The target is a BACON domain-containing protein from a Cyclobacteriaceae bacterium.

Target sequence: MKIHFFSETRFTRIVLTYMLIALASTFSRCSSGDEPTANKPRKVRYEITGNFSGTFTVVYTALTGGSRVENNVPIGWSMEMDYPASTLSISIGAQASTLGSPGQTAVIRIYVNEKQVKSSQGIAGSLGEIVIPTIAYSF

Starting minibinder: ELEKLLLKLFKNFFIQTMNRFIDALAAPGAKPDGGGGPPPPIEDQAREFAKTRKKNYKILRKILKKIKKKKKKK

Predicted structure:
Amino acid sequence: MKIHFFSETRFTRIVLTYMLIALASTFSRCSSGDEPTANKPRKVRYEITGNFSGTFTVVYTALTGGSRVENNVPIGWSMEMDYPASTLSISIGAQASTLGSPGQTAVIRIYVNEKQVKSSQGIAGSLGEIVIPTIAYSF
Amino acid sequence: ELEKLLLKLFKNFFIQTMNRFIDALAAPGAKPDGGGGPPPPIEDQAREFAKTRKKNYKILRKILKKIKKKKKKK
């Protein structure tokens, strides 16, 4: 019996290579400071809505600058956080932890200071799997 | 049971790649110095990441479909 993991391993290596290249290309410096907003926290709310019957794994920007993982998140989940001004951008993605039914939907939204700034929709595939495309917002 | 394992592997891959993606977006000084054009907006980077996730799900779907066919022969 041959293990065909190297097909998955190649794909994983390719994705890691793209992520490494993207990391290298993000090195930069910005010197233009127009309005001093650095002391004002931003109230951000993440929200997942829809009719997907399963649960999600959610990953989003932590207050400390890394990422935070929430497991077994149901439809109707929301989270409100006050990001410090040192946080330059935020991102959130969600992926099914369990299967639902084909054709079910879910929408993930980012609100900044009570105003919706981004949204993303996923539609469950023929196996009941759903992926909500990752979205991001720069302050 | 194999379905659950595949979903768990896909979840772990998603978490790993999201961690690296978010860390890269949060890094200070995101624009290159002395460069050509400015770096792409983070929305474009998120969109490219989402395309990769969709690709991975296509592979998962193909594998699960083959497993379902084998189960039906029982």
């Amino acid at each position: 019996m041959k293990i065909h993991f190297f097909s998955e391993t190649r794909f994983t290596r390719i994705v890691l290579t793209y992520m490494l290249i993207a990391l290298a290309s993000t090195f930069s410096r910005c010197s233009s400071g127009d309005e001093p907003t650095a002391n004002k926290p931003r109230k951000v709310r993440y929200e997942i809505t829809g009719n997907f019957s399963g649960t999600f794994t959610v990953v989003y920007t932590a207050l400390t600058g890394g990422s935070r993982v929430e497991n077994n998140v149901p439809i109707g989940w929301s989270m409100e956080m006050d990001y410090p001004a040192s946080t330059l951008s935020i991102s959130i993605g969600a992926q099914a932890s369990t299967l639902g039914s084909p054709g079910q939907t879910a929408v993930i939204r980012i609100y900044v200071n009570e105003k919706q700034v981004k949204s993303s929709q996923g539609i469950a595939g023929s196996l009941g799997e759903i992926v909500i495309p990752t979205i991001a917002y720069s302050f | 049971e194999l379905e659950k394992l595949l979903l768990k592997l896909f979840k772990n891959f998603f978490i790993q790649t999201m961690n690296r993606f978010i860390d890269a977006l949060a890094a200070p000084g995101a624009k290159p110095d002395g460069g050509g054009g400015p770096p792409p907006p983070i929305e474009d980077q998120a969109r490219e990441f989402a395309k990769t996730r969709k690709k991975n799900y296509k592979i998962l779907r193909k594998i699960l479909k083959k497993i379902k066919k084998k189960k039906k022969k029982k």

Every structure here is computed, and every binding outcome is inferred from those models rather than measured.

In the binder's first helix, Asn19 hydrogen-bonds to target Ser67. In its second, Ala46 packs against target Thr134 and Ile135, while Ile59 has no steady contact. What is the expected effect of N19Y, A46N and I59M on binding?

Prediction: Expected to diminish binding greatly from the start. No reliable pose emerges, perhaps because the larger residues at 19 and 46 crowd the interface.

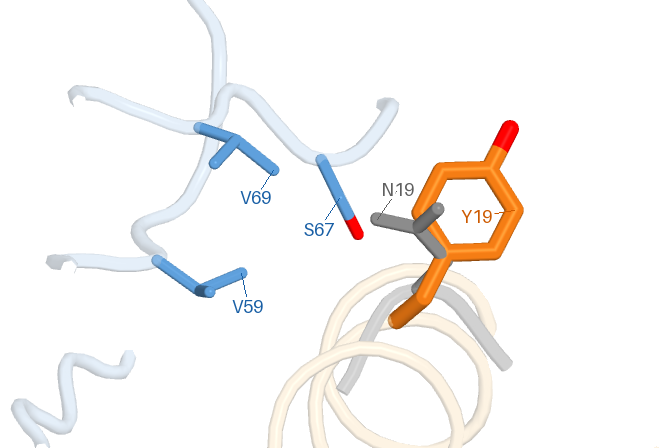
N19Y (old side chain gray, new orange) near target Val59, Ser67 and Val69 (blue). Here and below, any dashes link polar atoms that lie close in one sampled model; the text goes by what most predictions agree on, which may be fewer bonds.

Binder Leu64 rests on target Leu127, while Lys31 and Asn56 lack steady contacts. How do K31E, N56L and L64I affect recognition?

Prediction: Recognition suffers badly, with no dependable pose. Isoleucine's branching may suit the helix less well, but the contacts single out no cause.

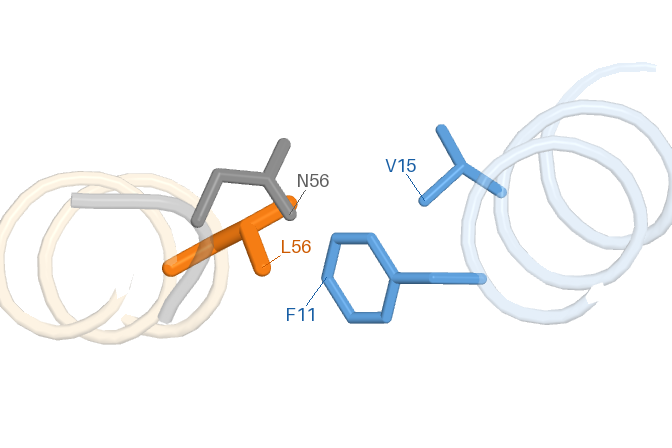
N56L on the earlier pose, near target Phe11 and Val15.

Binder Leu7 touches target Leu99, Ala26 grazes target Ser89, and Tyr57 lies against target Gln95, Glu129 and Val131, hydrogen-bonding to the glutamine. Would L7M, A26E and Y57M mature affinity?

Prediction: Yes, modelled affinity rises, and this candidate becomes the running best. Met7 adds target Thr98, and Glu26 meets target Gly65 and hydrogen-bonds to the Gly66 backbone. Met57 keeps the tyrosine's packing partners without its hydrogen bond, while binder Ile22 loses target Val59. The added contacts may help, though the three mutations share the credit.

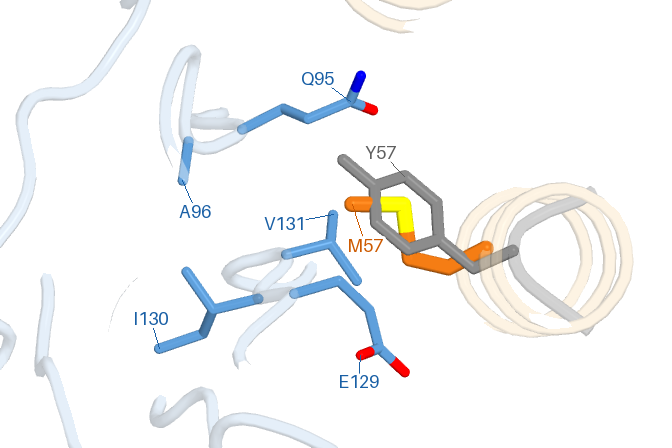
Y57M with target Gln95, Glu129 and Val131.

Binder Phe14 covers target Thr57, Val59, Gly93, Ala94 and Gln95. Ala46 now touches target Ile135, and Lys68 brushes target Leu127. What should F14L, A46I and K68R do to binding?

Prediction: Expected to diminish binding. Leu14 misses target Gly93, Ile46 shifts to target Ala136, and the binder's Glu43 salt bridge to target Lys118 and Ala50 contact with target Pro133 disappear. These losses apparently outweigh Arg68's hydrogen bond to the target Leu127 backbone and binder Phe21's new contact with target Ser91.

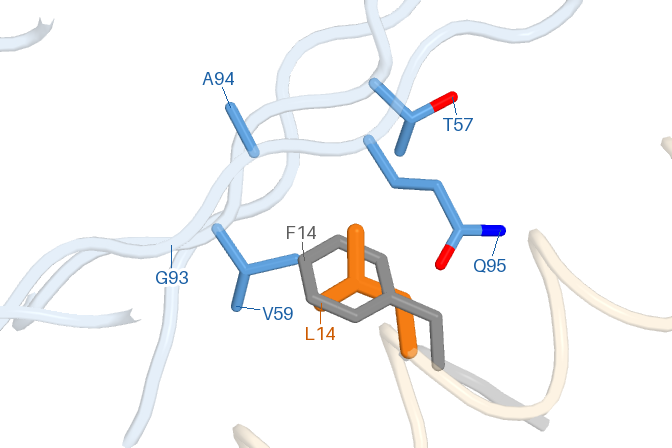
F14L with target Thr57, Val59 and Gly93.

Binder Arg61 packs against target Leu127 and forms a salt bridge with target Glu129. How does R61D affect recognition?

Prediction: Recognition suffers severely, and the pose becomes uncertain. Aspartate probably replaces attraction to the glutamate with repulsion, and is too short to preserve the packing.

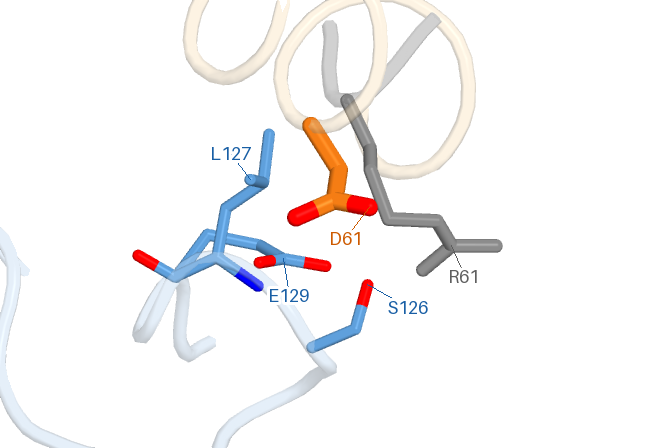
R61D on the earlier pose, near target Leu127 and Glu129.

Binder Ile22 sits against target Tyr60, Thr61, Gly66 and Ser67, Ala46 against target Ile135, and Lys65 against target Leu127. Would I22A, A46E and K65P be affinity-maturing?

Prediction: No, they sharply erode modelled affinity, leaving no trustworthy pose. Lost bulk at 22, a charge at 46 and a helix-breaking proline are all plausible causes.

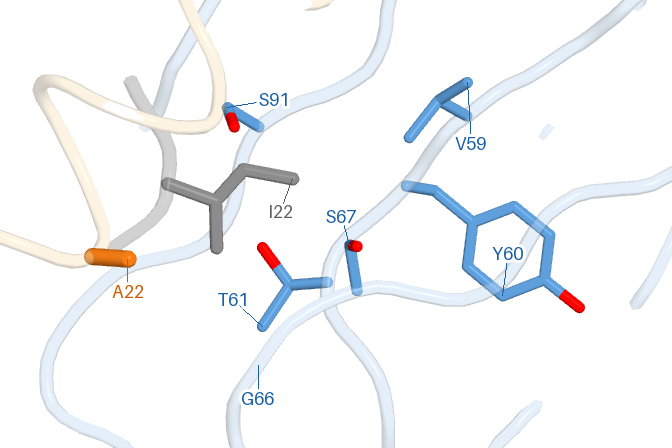
I22A on the earlier pose, near target Tyr60, Thr61, Gly66 and Ser67.

Binder Phe14 spans the target patch around Gly93, while Ala46 and Phe49 touch target Ile135 and Thr134, respectively. What is the expected effect of F14Y, A46K and F49V?

Prediction: Expected to diminish binding greatly. Without a reliable pose, one can only suspect that the hydroxyl and lysine fit poorly, or that valine covers too little.

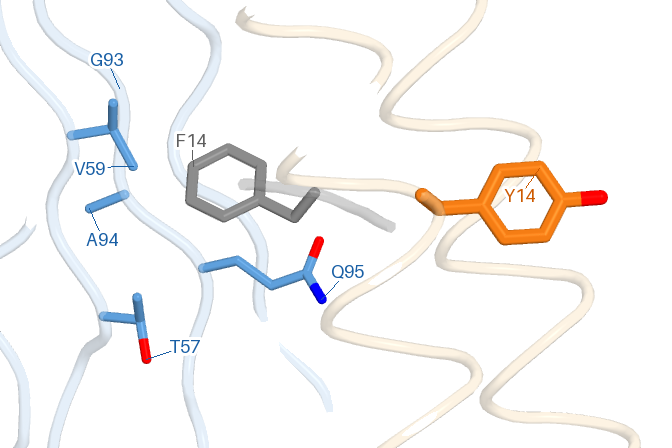
F14Y on the earlier pose, near target Thr57, Val59 and Gly93.

Binder Lys11 touches target Thr57 and hydrogen-bonds to Asn71. Binder Glu43 pairs with target Lys118, and Arg53 hydrogen-bonds to target Gln95. How does recognition respond to K11A, E43D and R53L?

Prediction: Recognition suffers badly, and no convincing pose remains. Two hydrogen-bonding side chains vanish and the acid shortens, so several polar links may fail together.

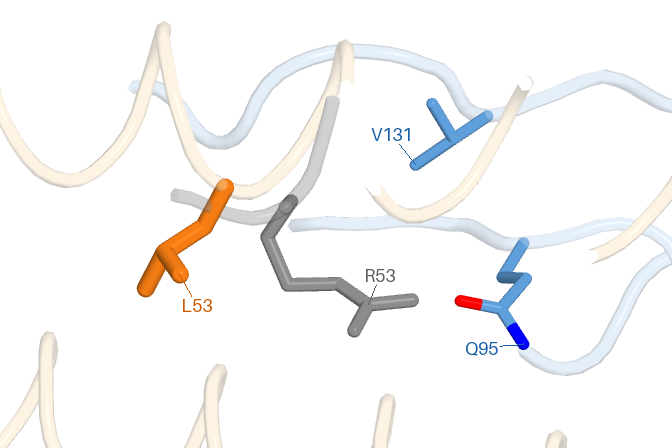
R53L on the earlier pose, near target Gln95 and Val131.

Binder Phe14 lies over target Gly93 and its neighbours, Glu26 bonds to the target Gly66 backbone, and Ala46 meets target Ile135. Would F14I, E26F and A46Y mature affinity?

Prediction: No, modelled affinity falls steeply, with no dependable pose. Phenylalanine cannot keep glutamate's hydrogen bond, and the other two mutations may spoil the fit.

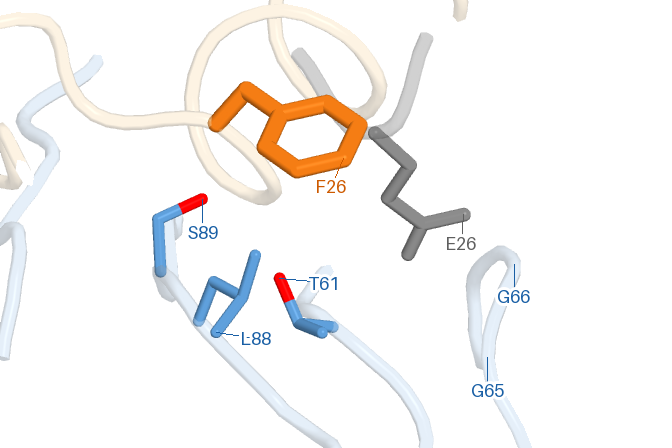
E26F on the earlier pose, near target Gly65, Gly66 and Ser89.

Binder Asp23 only grazes target Gly66. What should D23E do to binding?

Prediction: Expected to have essentially no effect, so it is not kept. Glu23 has the same charge and no steady contact, suggesting a peripheral position.

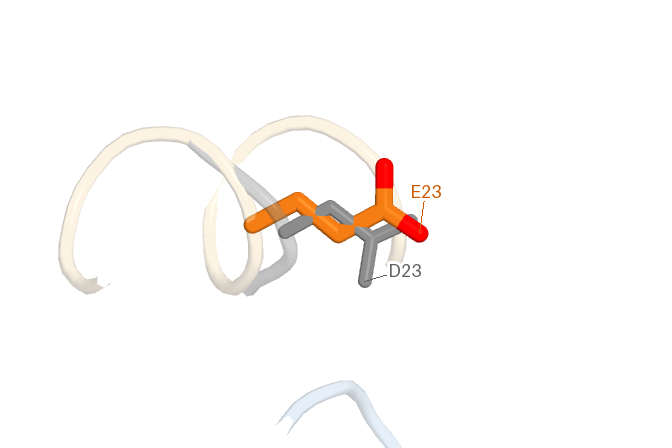
D23E, with the old binder laid onto the new pose.

Binder Ile15 nestles against target Thr57 and Val69. How does I15F affect recognition?

Prediction: Recognition suffers severely, and the pose is unresolved. Both residues are hydrophobic, so the ring's size or shape is the likely problem.

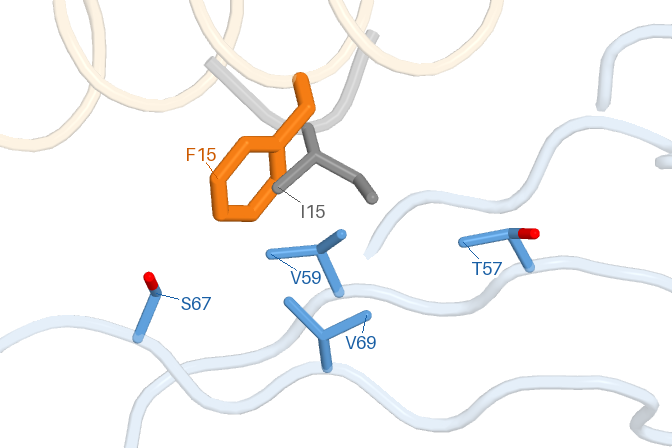
I15F on the earlier pose, near target Thr57 and Val69.

Binder Asn19 hydrogen-bonds to target Ser67, while Phe21 and Ala50 touch target Thr134 and Pro133, respectively. Would N19L, F21K and A50T be affinity-maturing?

Prediction: No, they erode modelled affinity, and no reliable pose appears. Losing the amide's hydrogen bond, losing the ring or crowding the proline could each contribute.

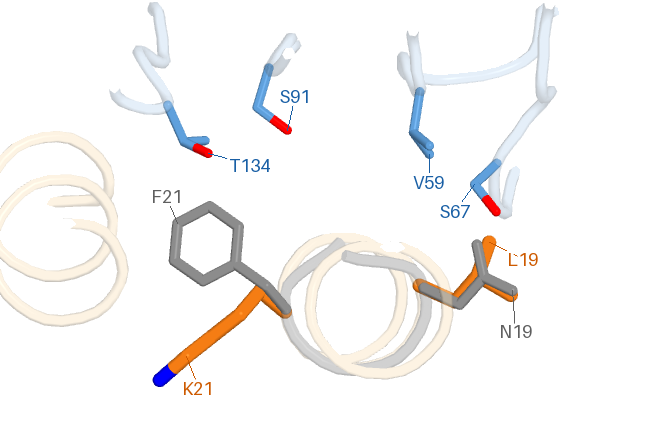
N19L and F21K on the earlier pose, near target Ser67, Ser91 and Thr134.

Binder Arg53, in the second helix, hydrogen-bonds to target Gln95. What is the expected effect of R53Q?

Prediction: Expected to enhance binding greatly, giving a new running best. Gln53 hydrogen-bonds to both the backbone and side chain of target Thr134. Binder Lys54 also gains target Pro133, and Leu64 gains target Leu99. The shorter amide, able to donate and accept hydrogen bonds, probably lets the helix settle more snugly.

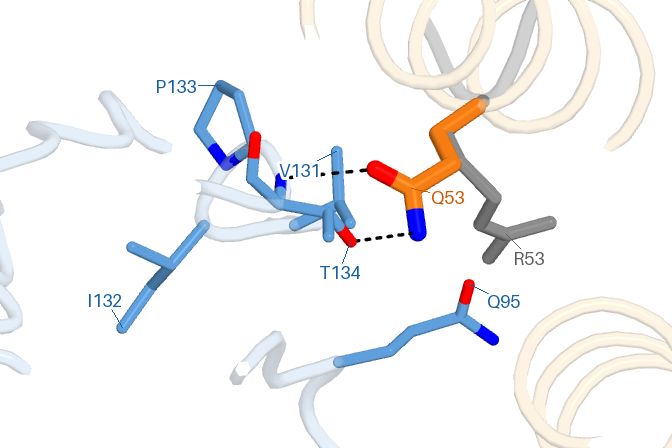
R53Q with target Gln95, Pro133 and Thr134.

Binder Glu3, early in the first helix, has no steady partner. How does E3Q affect recognition?

Prediction: Recognition looks essentially the same, and the running best stands. Gln3 merely brushes target Leu99, probably too lightly to matter.

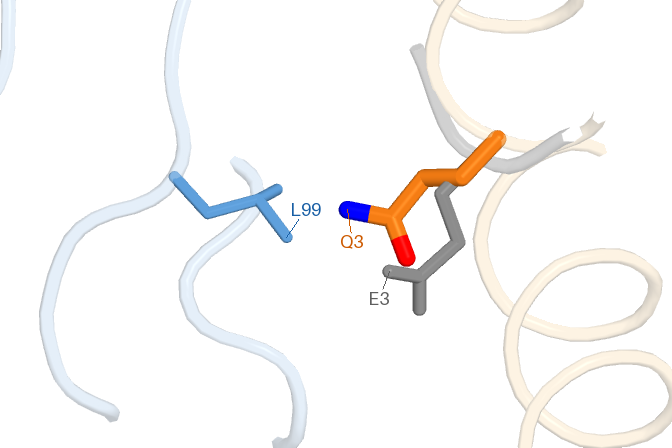
E3Q near target Leu99.

Binder Gly29 lies in a loop, without steady target contact. Would G29A mature affinity?

Prediction: No, modelled affinity stays flat. Ala29 finds no partner either, and Gly29 stays.

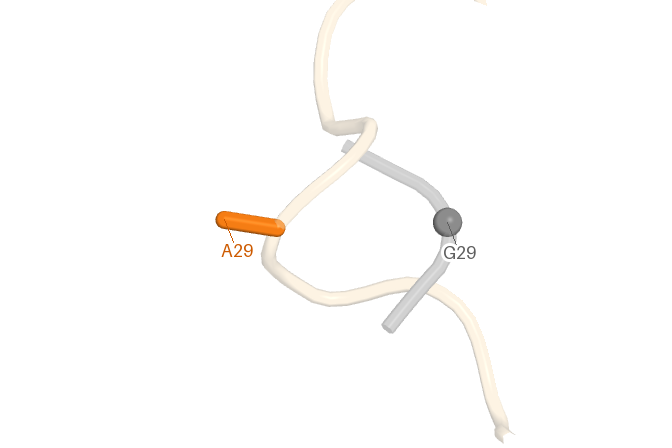
G29A, with the old binder laid onto the new pose.

Binder Ile42 packs along target Ala136, Tyr137 and Ser138. What should I42T do to binding?

Prediction: Expected to have little effect, so Ile42 stays. Thr42 keeps target Ala136 and hydrogen-bonds to Ser138, which may offset the lost packing.

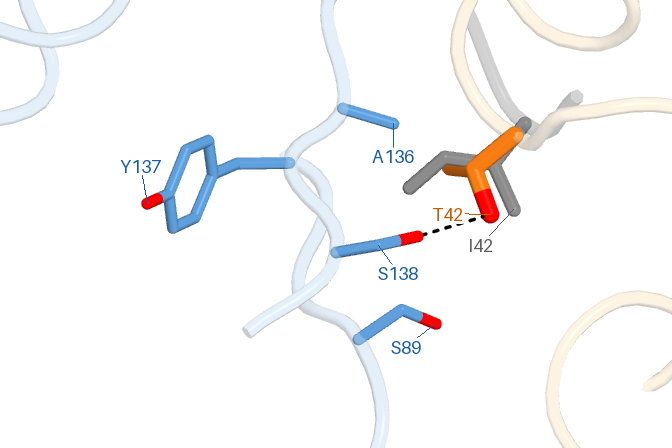
I42T with target Ala136, Tyr137 and Ser138.

Binder Leu25 skims target Ser89, Ser91 and Ala136, while loop residues Glu1 and Pro38 lack steady contacts. How do E1S, L25V and P38L affect recognition?

Prediction: Recognition improves, making this the running best. Val25 only grazes the two target serines, Ser1 and Leu38 find no partners, and binder Glu26 loses target Gly65. The contacts do not explain the gain.

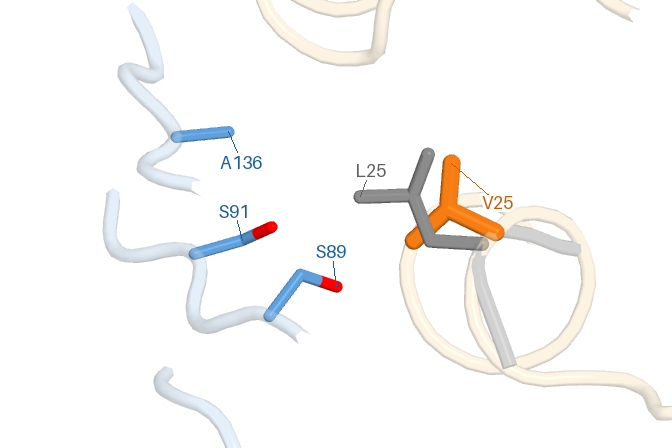
L25V with target Ser89, Ser91 and Ala136.

Binder Phe21 rests on target Ser91 and Thr134. Would F21H be affinity-maturing?

Prediction: No, it erodes modelled affinity. His21 hydrogen-bonds to target Ser91 but gives up the ring's packing. Binder Met18 loses target Gly93 and Leu64 loses target Leu99, although Glu26 regains target Gly65. Hydrophobic coverage seems worth more here than the hydrogen bond.

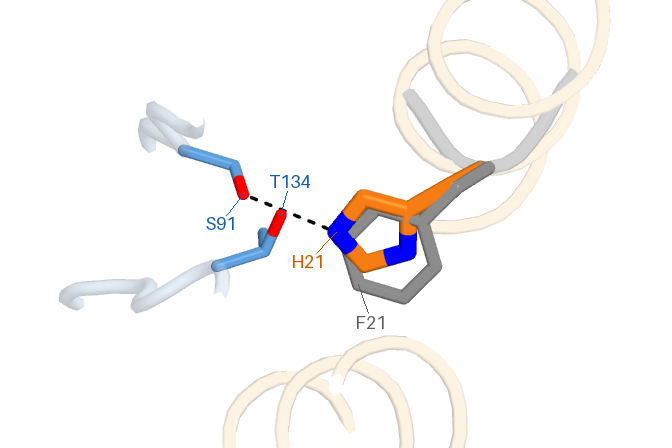
F21H with target Ser91 and Thr134.

Binder Leu6 and Glu48, in the helices, and Asp33, in the loop, make no steady target contacts. What is the expected effect of L6V, D33S and E48K?

Prediction: Expected to have essentially no effect, and none is kept. The replacements also stay clear of the interface.

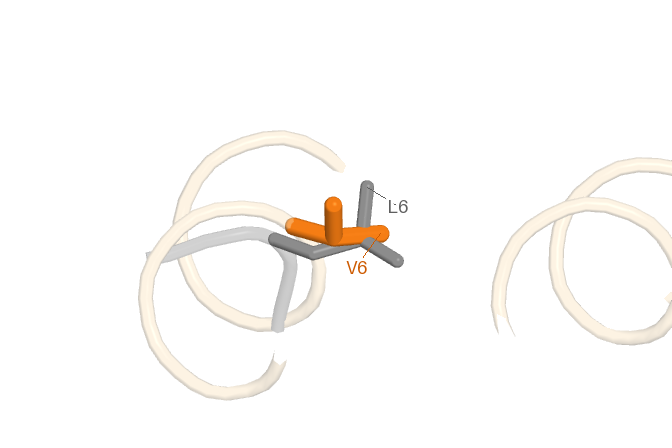
L6V, with no target residue close enough to draw.

The best design overall carries E1S, L7M, L25V, A26E, P38L, R53Q and Y57M. It has a confidently modelled interface and is predicted to bind far better than the start.

Final sequence: SLEKLLMKLFKNFFIQTMNRFIDAVEAPGAKPDGGGGLPPPIEDQAREFAKTQKKNMKILRKILKKIKKKKKKK

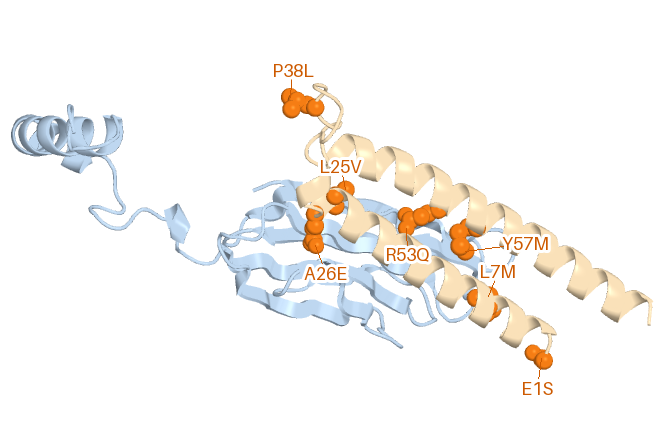
The final complex, target pale blue and binder pale orange, with mutated side chains as orange spheres.

The predictions favor two helices with well-fitted hydrophobic side chains against the target's strands. On the first, they keep Phe14 and Met18 over target Val59 and Gly93, Ile15 against target Thr57 and Val69, Phe21 on target Ser91 and Thr134, and Ile22 beside target Tyr60 and Thr61. On the second, small Ala46 and Ala50 face target Ile135 and Pro133, Phe49 covers target Thr134, and Met57 and Leu64 meet target Val131 and Leu127, respectively.

Among polar residues, they most clearly favor glutamine at 53, bonding to target Thr134, and arginine at 61, opposite target Glu129. The best model also pairs binder Lys11, Asn19, Glu26 and Glu43 with target Asn71, Ser67, Gly66 and Lys118, respectively, though none is tested alone.

They disfavor phenylalanine at 15, histidine at 21 and aspartate at 61. Every candidate that replaces Phe14 or Asn19, or enlarges Ala46, also fares worse, but always alongside other mutations. Positions 3, 23, 29 and 42 tolerate the modest changes tried, with no predicted gain.